# A nanobody against a ribosomal protein domain from Gemmatimonadota

Our target was a Gemmatimonadota protein containing a ribosomal eL8/eL30/eS12/Gadd45 domain. Every structure here was predicted, and every effect reflects a computed assessment of the interface, not a measurement.

Target sequence: MIGMDAAQQRKLVGLIGLGVRGRGAIIGVQQVREAARRGKLHLAIAAPDASSNSLEKVLPLLHARGITVVAGPSAVELGSAAGREATAVIGIVDKGLAKGIRALSLGPMPDTRRDGEELG

Starting nanobody, numbered sequentially along the chain: EVQLVESGGGLVQPGGSLRLSCAASGYNVRLATSGWYRQAPGKGREFVAAIDTRGKINYADSVKGRFTISRDNSKNTVYLQMNSLRAEDTAVYYCAARLSSFGSGAYWGQGTQVTVSS

Folding the sequences together gives this model.
Amino acid sequence: MIGMDAAQQRKLVGLIGLGVRGRGAIIGVQQVREAARRGKLHLAIAAPDASSNSLEKVLPLLHARGITVVAGPSAVELGSAAGREATAVIGIVDKGLAKGIRALSLGPMPDTRRDGEELG
Amino acid sequence: EVQLVESGGGLVQPGGSLRLSCAASGYNVRLATSGWYRQAPGKGREFVAAIDTRGKINYADSVKGRFTISRDNSKNTVYLQMNSLRAEDTAVYYCAARLSSFGSGAYWGQGTQVTVSS
Repeated sequence: MIGMDAAQQRKLVGLIGLGVRGRGAIIGVQQVREAARRGKLHLAIAAPDASSNSLEKVLPLLHARGITVVAGPSAVELGSAAGREATAVIGIVDKGLAKGIRALSLGPMPDTRRDGEELG
Repeated sequence: EVQLVESGGGLVQPGGSLRLSCAASGYNVRLATSGWYRQAPGKGREFVAAIDTRGKINYADSVKGRFTISRDNSKNTVYLQMNSLRAEDTAVYYCAARLSSFGSGAYWGQGTQVTVSS
């Protein structure tokens, strides 16, 4: 698990699974690019450990279209949440689901001025 | 495995400039909020600058106008350009990143020393 606490990961995985079963989520770089071009995406979830080549194919388009991109779990975990192999990106086409997932997102980097407590 | 490696520190005269680099591996910097923090001897670590995933930048008041944070996605690297350096900027500078929009943890580098002295 990359950078996500277990409770938040369980919530995100659950919402992605719901989206896949209800056809509110689409899977993979190609499908996400097509949905973005058609104006169908409300949110994208990208694996931070996905290859630079995969992310380069999708992120510039999403940013240019004003589509919010949130960092998800690893590519393996993201794929598993969707019932698939390792996956670089999942797109959310259902408005309500996108709102639910966005409610999990973090704010700005925390102030870590106290010595030693935040060093990894 | 996530790693952050700072470089570019050193000894510089007041009024001088340095550029710090933070090379990231194990994740893509496009998907992280990245920041610089510093710690002078006997003091707590203080915030210097941050850049979020969409490019929004924040600075501590003490460095505004003198320091510039930037990100080079093709090199997976975050920079801190430090101009008009003063003695009070002397510190160990740390790169930090928050990888998950949903998590609370941060990753830290080992730090690079910046010393501003005649």

The nanobody began with CDR1 against the target's Pro48 loop and the helix carrying Ser52, Leu55 and Leu59. CDR3 lay between the target's N-terminal segment and the strand containing Val70 and Ala71, with binder Phe102 among hydrophobic side chains.

## The CDR1 and CDR3 contacts

We began with L31N, at a CDR1 leucine that packed against target Ala46, Pro48 and Leu55. The modelled interaction became much weaker, and no reliable pose emerged. This nonpolar patch probably offered a polar amide little compensation for shedding its water.

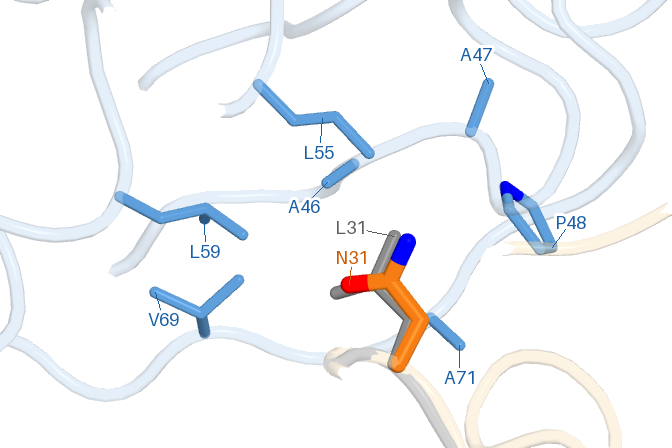
L31N laid onto the earlier pose near target Ala46, Pro48 and Leu55, with the old side chain gray, the new one orange and target residues blue. These views use one predicted model apiece and draw its polar contacts as dashes; a bond that most other predictions lack is treated as absent in the text.

Next came S100P in CDR3, where the serine touched target Gly3 and Met4. Predicted strength hardly moved. In a shifted pose, proline met target Val70 and made a backbone hydrogen bond with Ala71, but binder Ser101 lost Val70, so gains and losses may have cancelled. We kept the starting design.

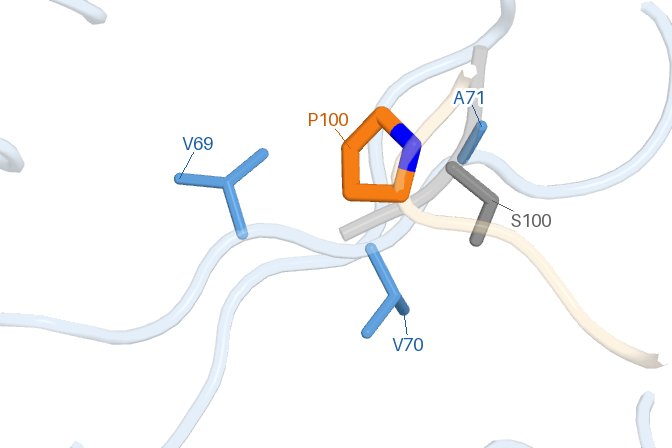
S100P by target Val69, Val70 and Ala71, with the old binder laid onto the new pose.

The third step paired F102V with G103V. Phe102 nestled among target Met4, Leu12, Val70, Ile101, Leu104 and Ser105, while Gly103 grazed the N-terminal segment and Leu106. Together they weakened the modelled interaction and left the pose uncertain. Valine may have underfilled the ring's pocket or crowded the glycine's site; the pairing hid which mattered.

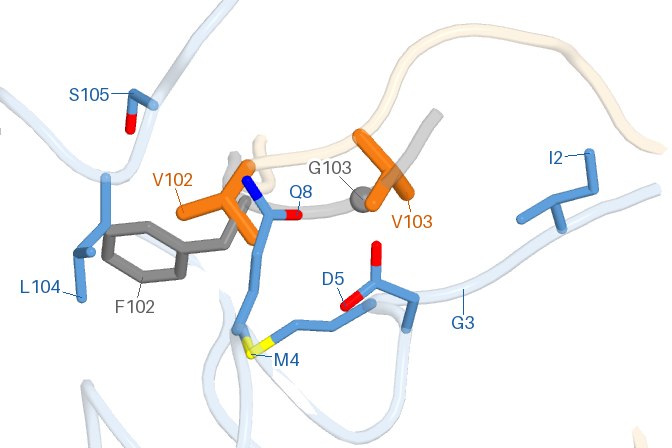
F102V and G103V near target Gly3, Met4, Gln8 and Leu104.

Another pair followed: T33S in CDR1, where threonine touched target Met109, and L99H in CDR3, where leucine touched target Ile2. This variant was predicted to bind more weakly, without a dependable pose. Both swaps reduced hydrophobic character, a plausible cost that could not be assigned to either alone.

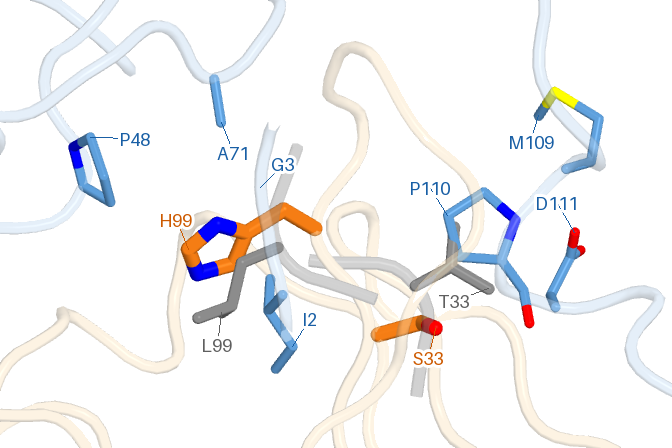
T33S and L99H near target Ile2, Ala71 and Met109.

F102D then changed only the ring lying among target Met4, Leu12 and their neighbors. The modelled interaction weakened sharply, and the binder could not be placed with confidence. A small, charged carboxylate was presumably a poor occupant for so oily a pocket.

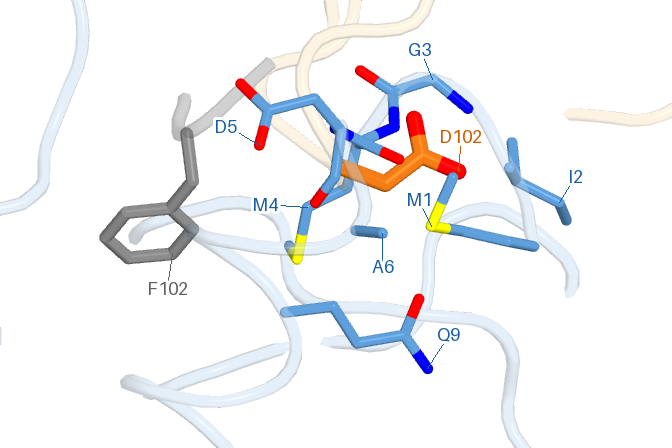
F102D laid onto the earlier pose, beside target Ile2, Met4 and Asp5.

R30L replaced a CDR1 arginine that rested on target Leu59. The modelled interaction grew stronger, making this the running best. Leucine packed along target Ser52, Leu55 and Glu56, where a compact nonpolar group may have fitted better than a long charged one. The pose also shifted: binder Arg54 reached target His63, and binder Ser100 formed a backbone hydrogen bond with target Ala71.

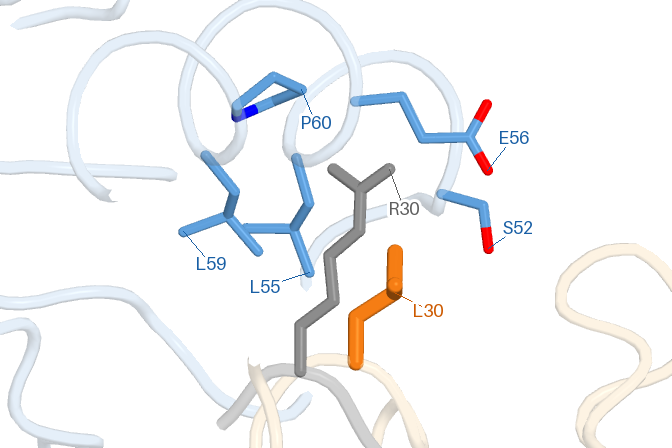
R30L beside target Ser52, Leu55, Glu56 and Leu59.

## CDR2 and the base of CDR3

On that background, R54E and R98V came together. Arg54 in CDR2 touched target His63, whereas Arg98 in CDR3 had no steady partner. The result was a far weaker modelled interaction. Glutamate still met His63 and valine found target Leu119, but binder Leu31 and Leu99 lost contact with target Leu59 and Ala71, respectively. The large change in charge may have contributed, though neither swap was isolated.

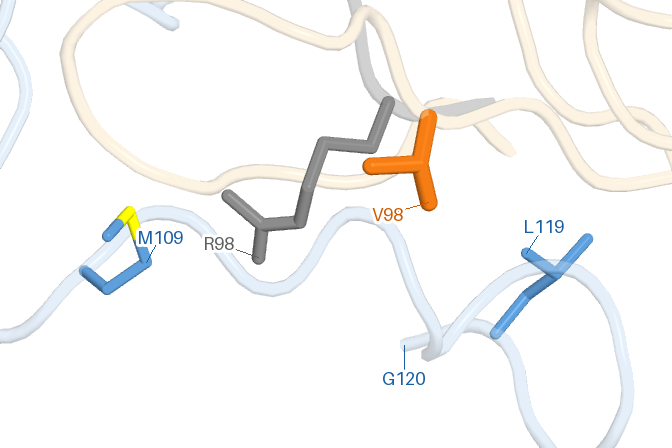
R98V near target Met109, Leu119 and Gly120.

A50M enlarged a CDR2 alanine that just brushed target Leu119. The prediction stayed about level, and the swap was left behind. In a shifted pose, methionine only skimmed target Asp111, apparently finding no pocket to fill.

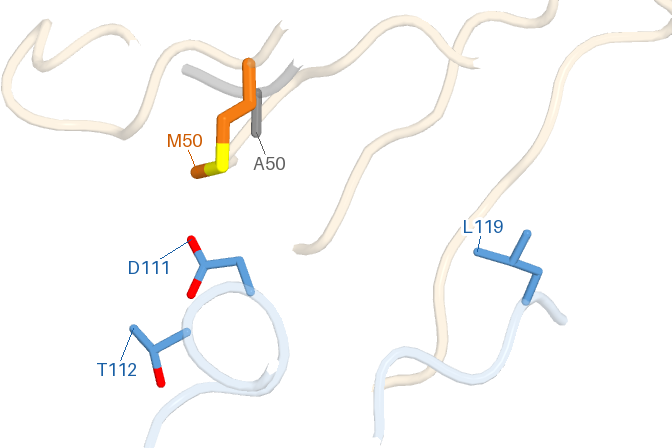
A50M near target Asp111, Thr112 and Leu119.

## Along the target's strand and helix

S100V revisited the serine whose backbone now bonded to target Ala71. Predicted binding strengthened, and valine joined Leu30 in the running best. It kept that bond and added packing against target Met109, while binder Phe102 gained contact with target Ile101. Valine's beta-branched side chain favors an extended backbone, which may have suited pairing with the strand better than serine or proline did.

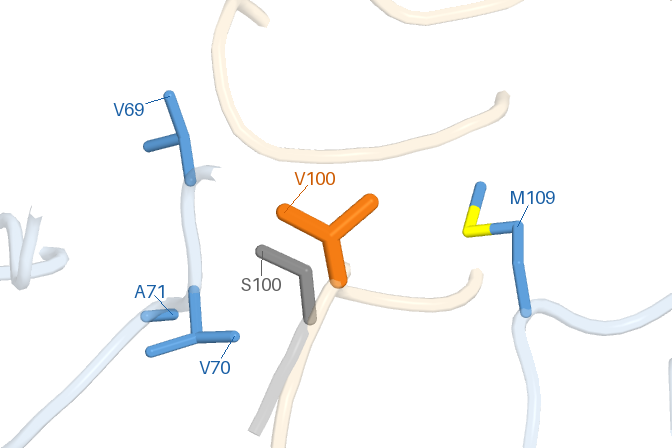
S100V beside target Val69, Val70, Ala71 and Met109.

L30E changed the leucine lying on target Ser52, Leu55 and Glu56. Here the modelled interaction became far weaker, with no trustworthy pose. A negative charge beside Glu56, along with lost nonpolar packing, was the likely reason.

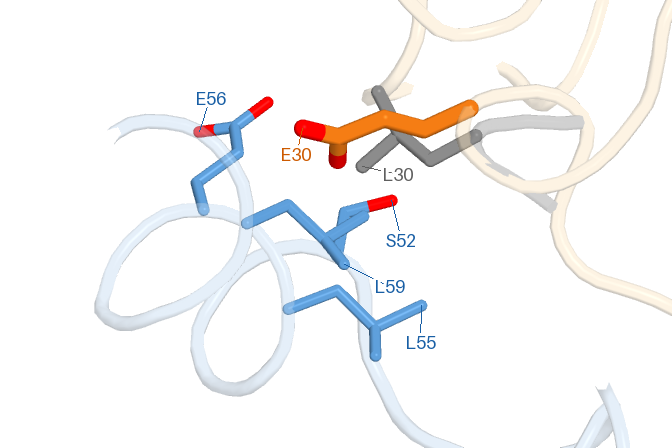
L30E laid onto the earlier pose, by target Ser52, Leu55 and Glu56.

L99A shortened the leucine touching target Ile2. That weakened the modelled interaction. Alanine still reached Ile2, but a lone methyl group presumably covered less of it.

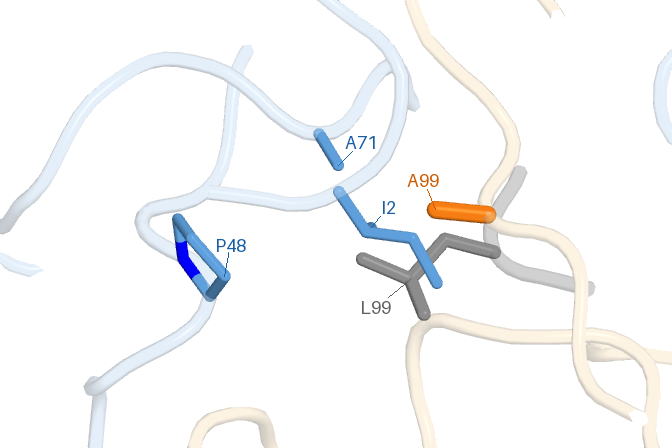
L99A near target Ile2, Pro48 and Ala71.

V100I added a carbon to the valine that bonded to target Ala71 and touched Met109. Predicted strength was essentially unchanged, so valine stayed. Isoleucine preserved the backbone bond and packed against target Val69, Val70 and Pro110, suggesting that either beta-branched residue could serve.

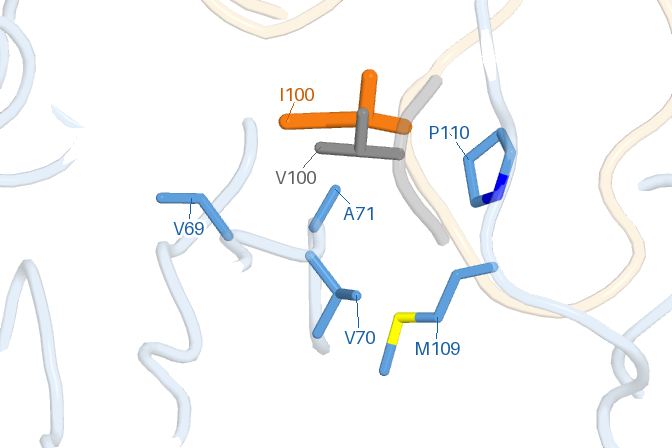
V100I beside target Val69, Val70, Ala71 and Pro110.

## The target's tail and the binder's periphery

R98Y replaced an arginine that by now lay against target Pro110 and Leu119. The model showed no real difference, and arginine remained. Tyrosine touched target Met109 instead, so a positive charge seemed dispensable here.

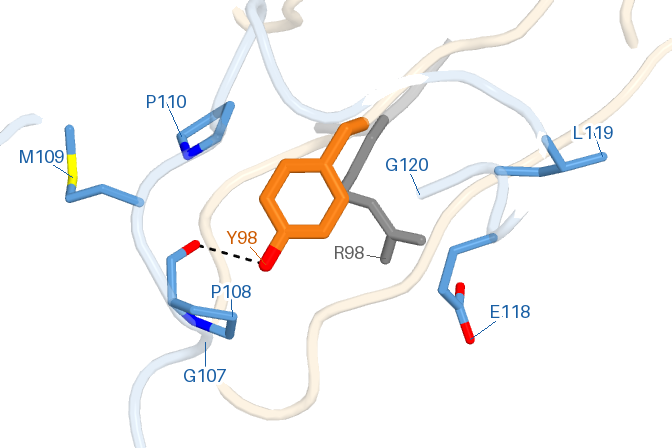
R98Y near target Met109, Pro110 and Leu119.

Y59F removed the hydroxyl from a CDR2 tyrosine with no lasting target contact. The modelled interaction held steady, and the running best stood. Phenylalanine found no partner either, as one might expect outside the interface.

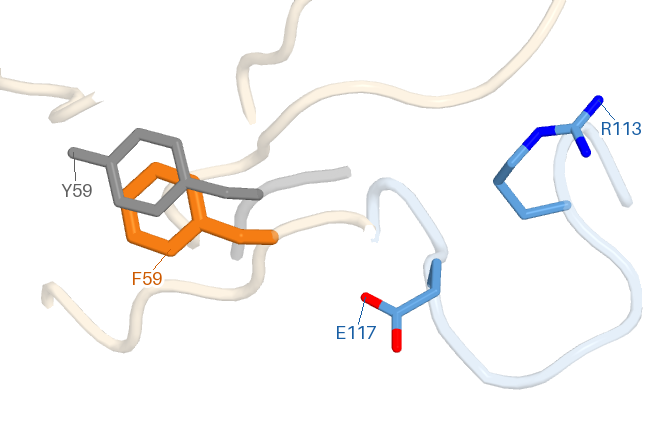
Y59F with target Arg113 and Glu117.

## Around target His63, Gly3 and Leu119

The next step combined R54K, at the arginine touching target His63, with G103N, at the glycine grazing target Gly3 and Gly107. The modelled interaction became much stronger, and both swaps entered the running best. Lysine kept the His63 contact. Asparagine packed against target Gly3 and Leu106 and hydrogen-bonded to Gln8, while the backbones of binder Phe102 and Asn103 both bonded to Gly3. That network suggested asparagine as the main contributor, although it was never tested alone.

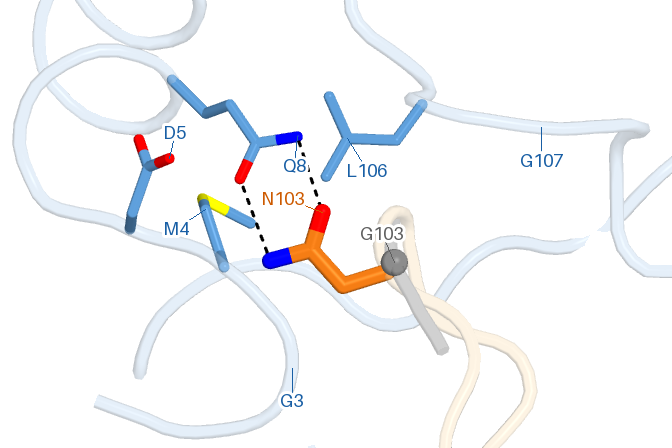
G103N among target Gly3, Gln8, Leu106 and Gly107.

T53P altered a CDR2 threonine that only lightly touched target His63. Predicted binding fell steeply. Proline's own contact was just as faint, yet binder Phe102 lost its packing on target Leu12 and its backbone bonds to Gly3 and Ser105. Local contacts did not explain this; proline may have distorted CDR2 and changed how the binder sat.

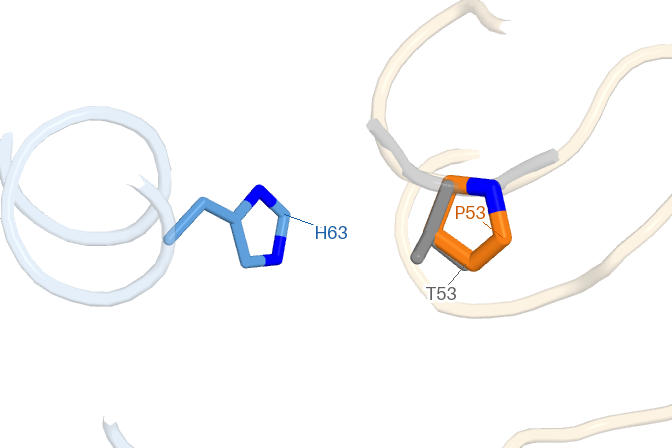
T53P beside target His63.

T33H changed the CDR1 threonine now resting on target Leu119. The modelled interaction was about as strong as before, and threonine was retained. Histidine merely brushed target Pro110, Arg113 and Leu119, apparently gaining little from its ring.

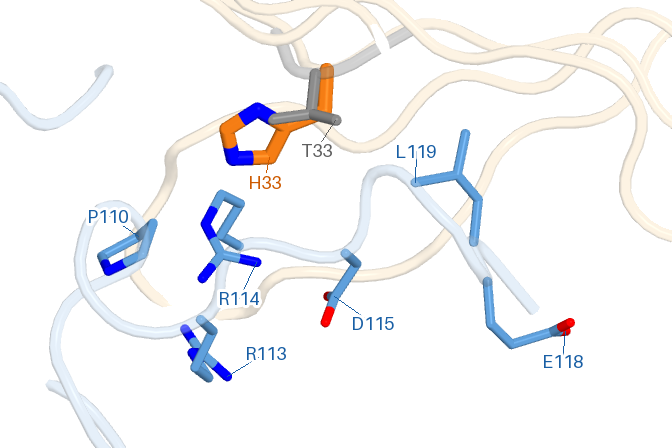
T33H near target Pro110, Arg113 and Leu119.

## The complex and the target's preferences

The best design overall carried R30L, R54K, S100V and G103N. Its modelled interaction was far stronger than at the start, and its interface was predicted with confidence.

Final sequence: EVQLVESGGGLVQPGGSLRLSCAASGYNVLLATSGWYRQAPGKGREFVAAIDTKGKINYADSVKGRFTISRDNSKNTVYLQMNSLRAEDTAVYYCAARLVSFNSGAYWGQGTQVTVSS

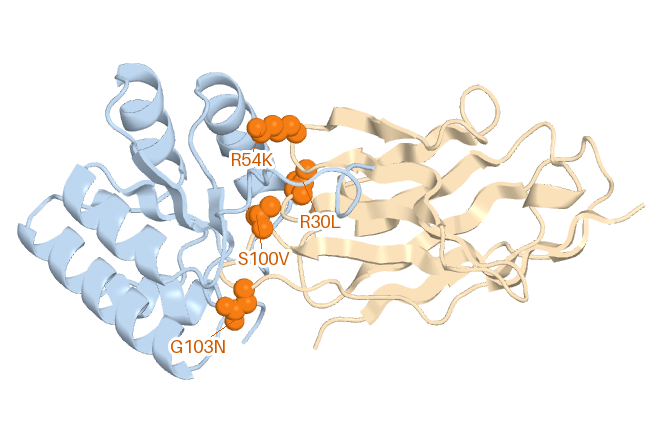
The final complex, with the target pale blue, the binder pale orange and the side chains changed from the start as orange spheres.

The predictions favored hydrophobic anchors in CDR1 and CDR3. In CDR1, that meant leucines at 30 and 31, covering the target's Leu55 helix and Pro48 loop. In CDR3, it meant leucine at 99 against target Ile2, valine or isoleucine at 100 pairing with target Ala71, and a large nonpolar ring at 102 in the pocket around target Met4, Leu12 and Val70. Beside that ring, they favored asparagine at binder position 103, bonding to target Gly3 and Gln8, at least when accompanied by Lys54 at target His63.

On the binder, the predictions argued against acidic residues at 30 or 102, asparagine at 31, alanine at 99 and proline at 53, and less certainly against glutamate at 54. Single swaps at 33, 50, 59 and 98, toward the target's tail, made little difference. The model preferred a binder that covered the nonpolar patches and secured CDR3 with hydrogen bonds to the target's backbone.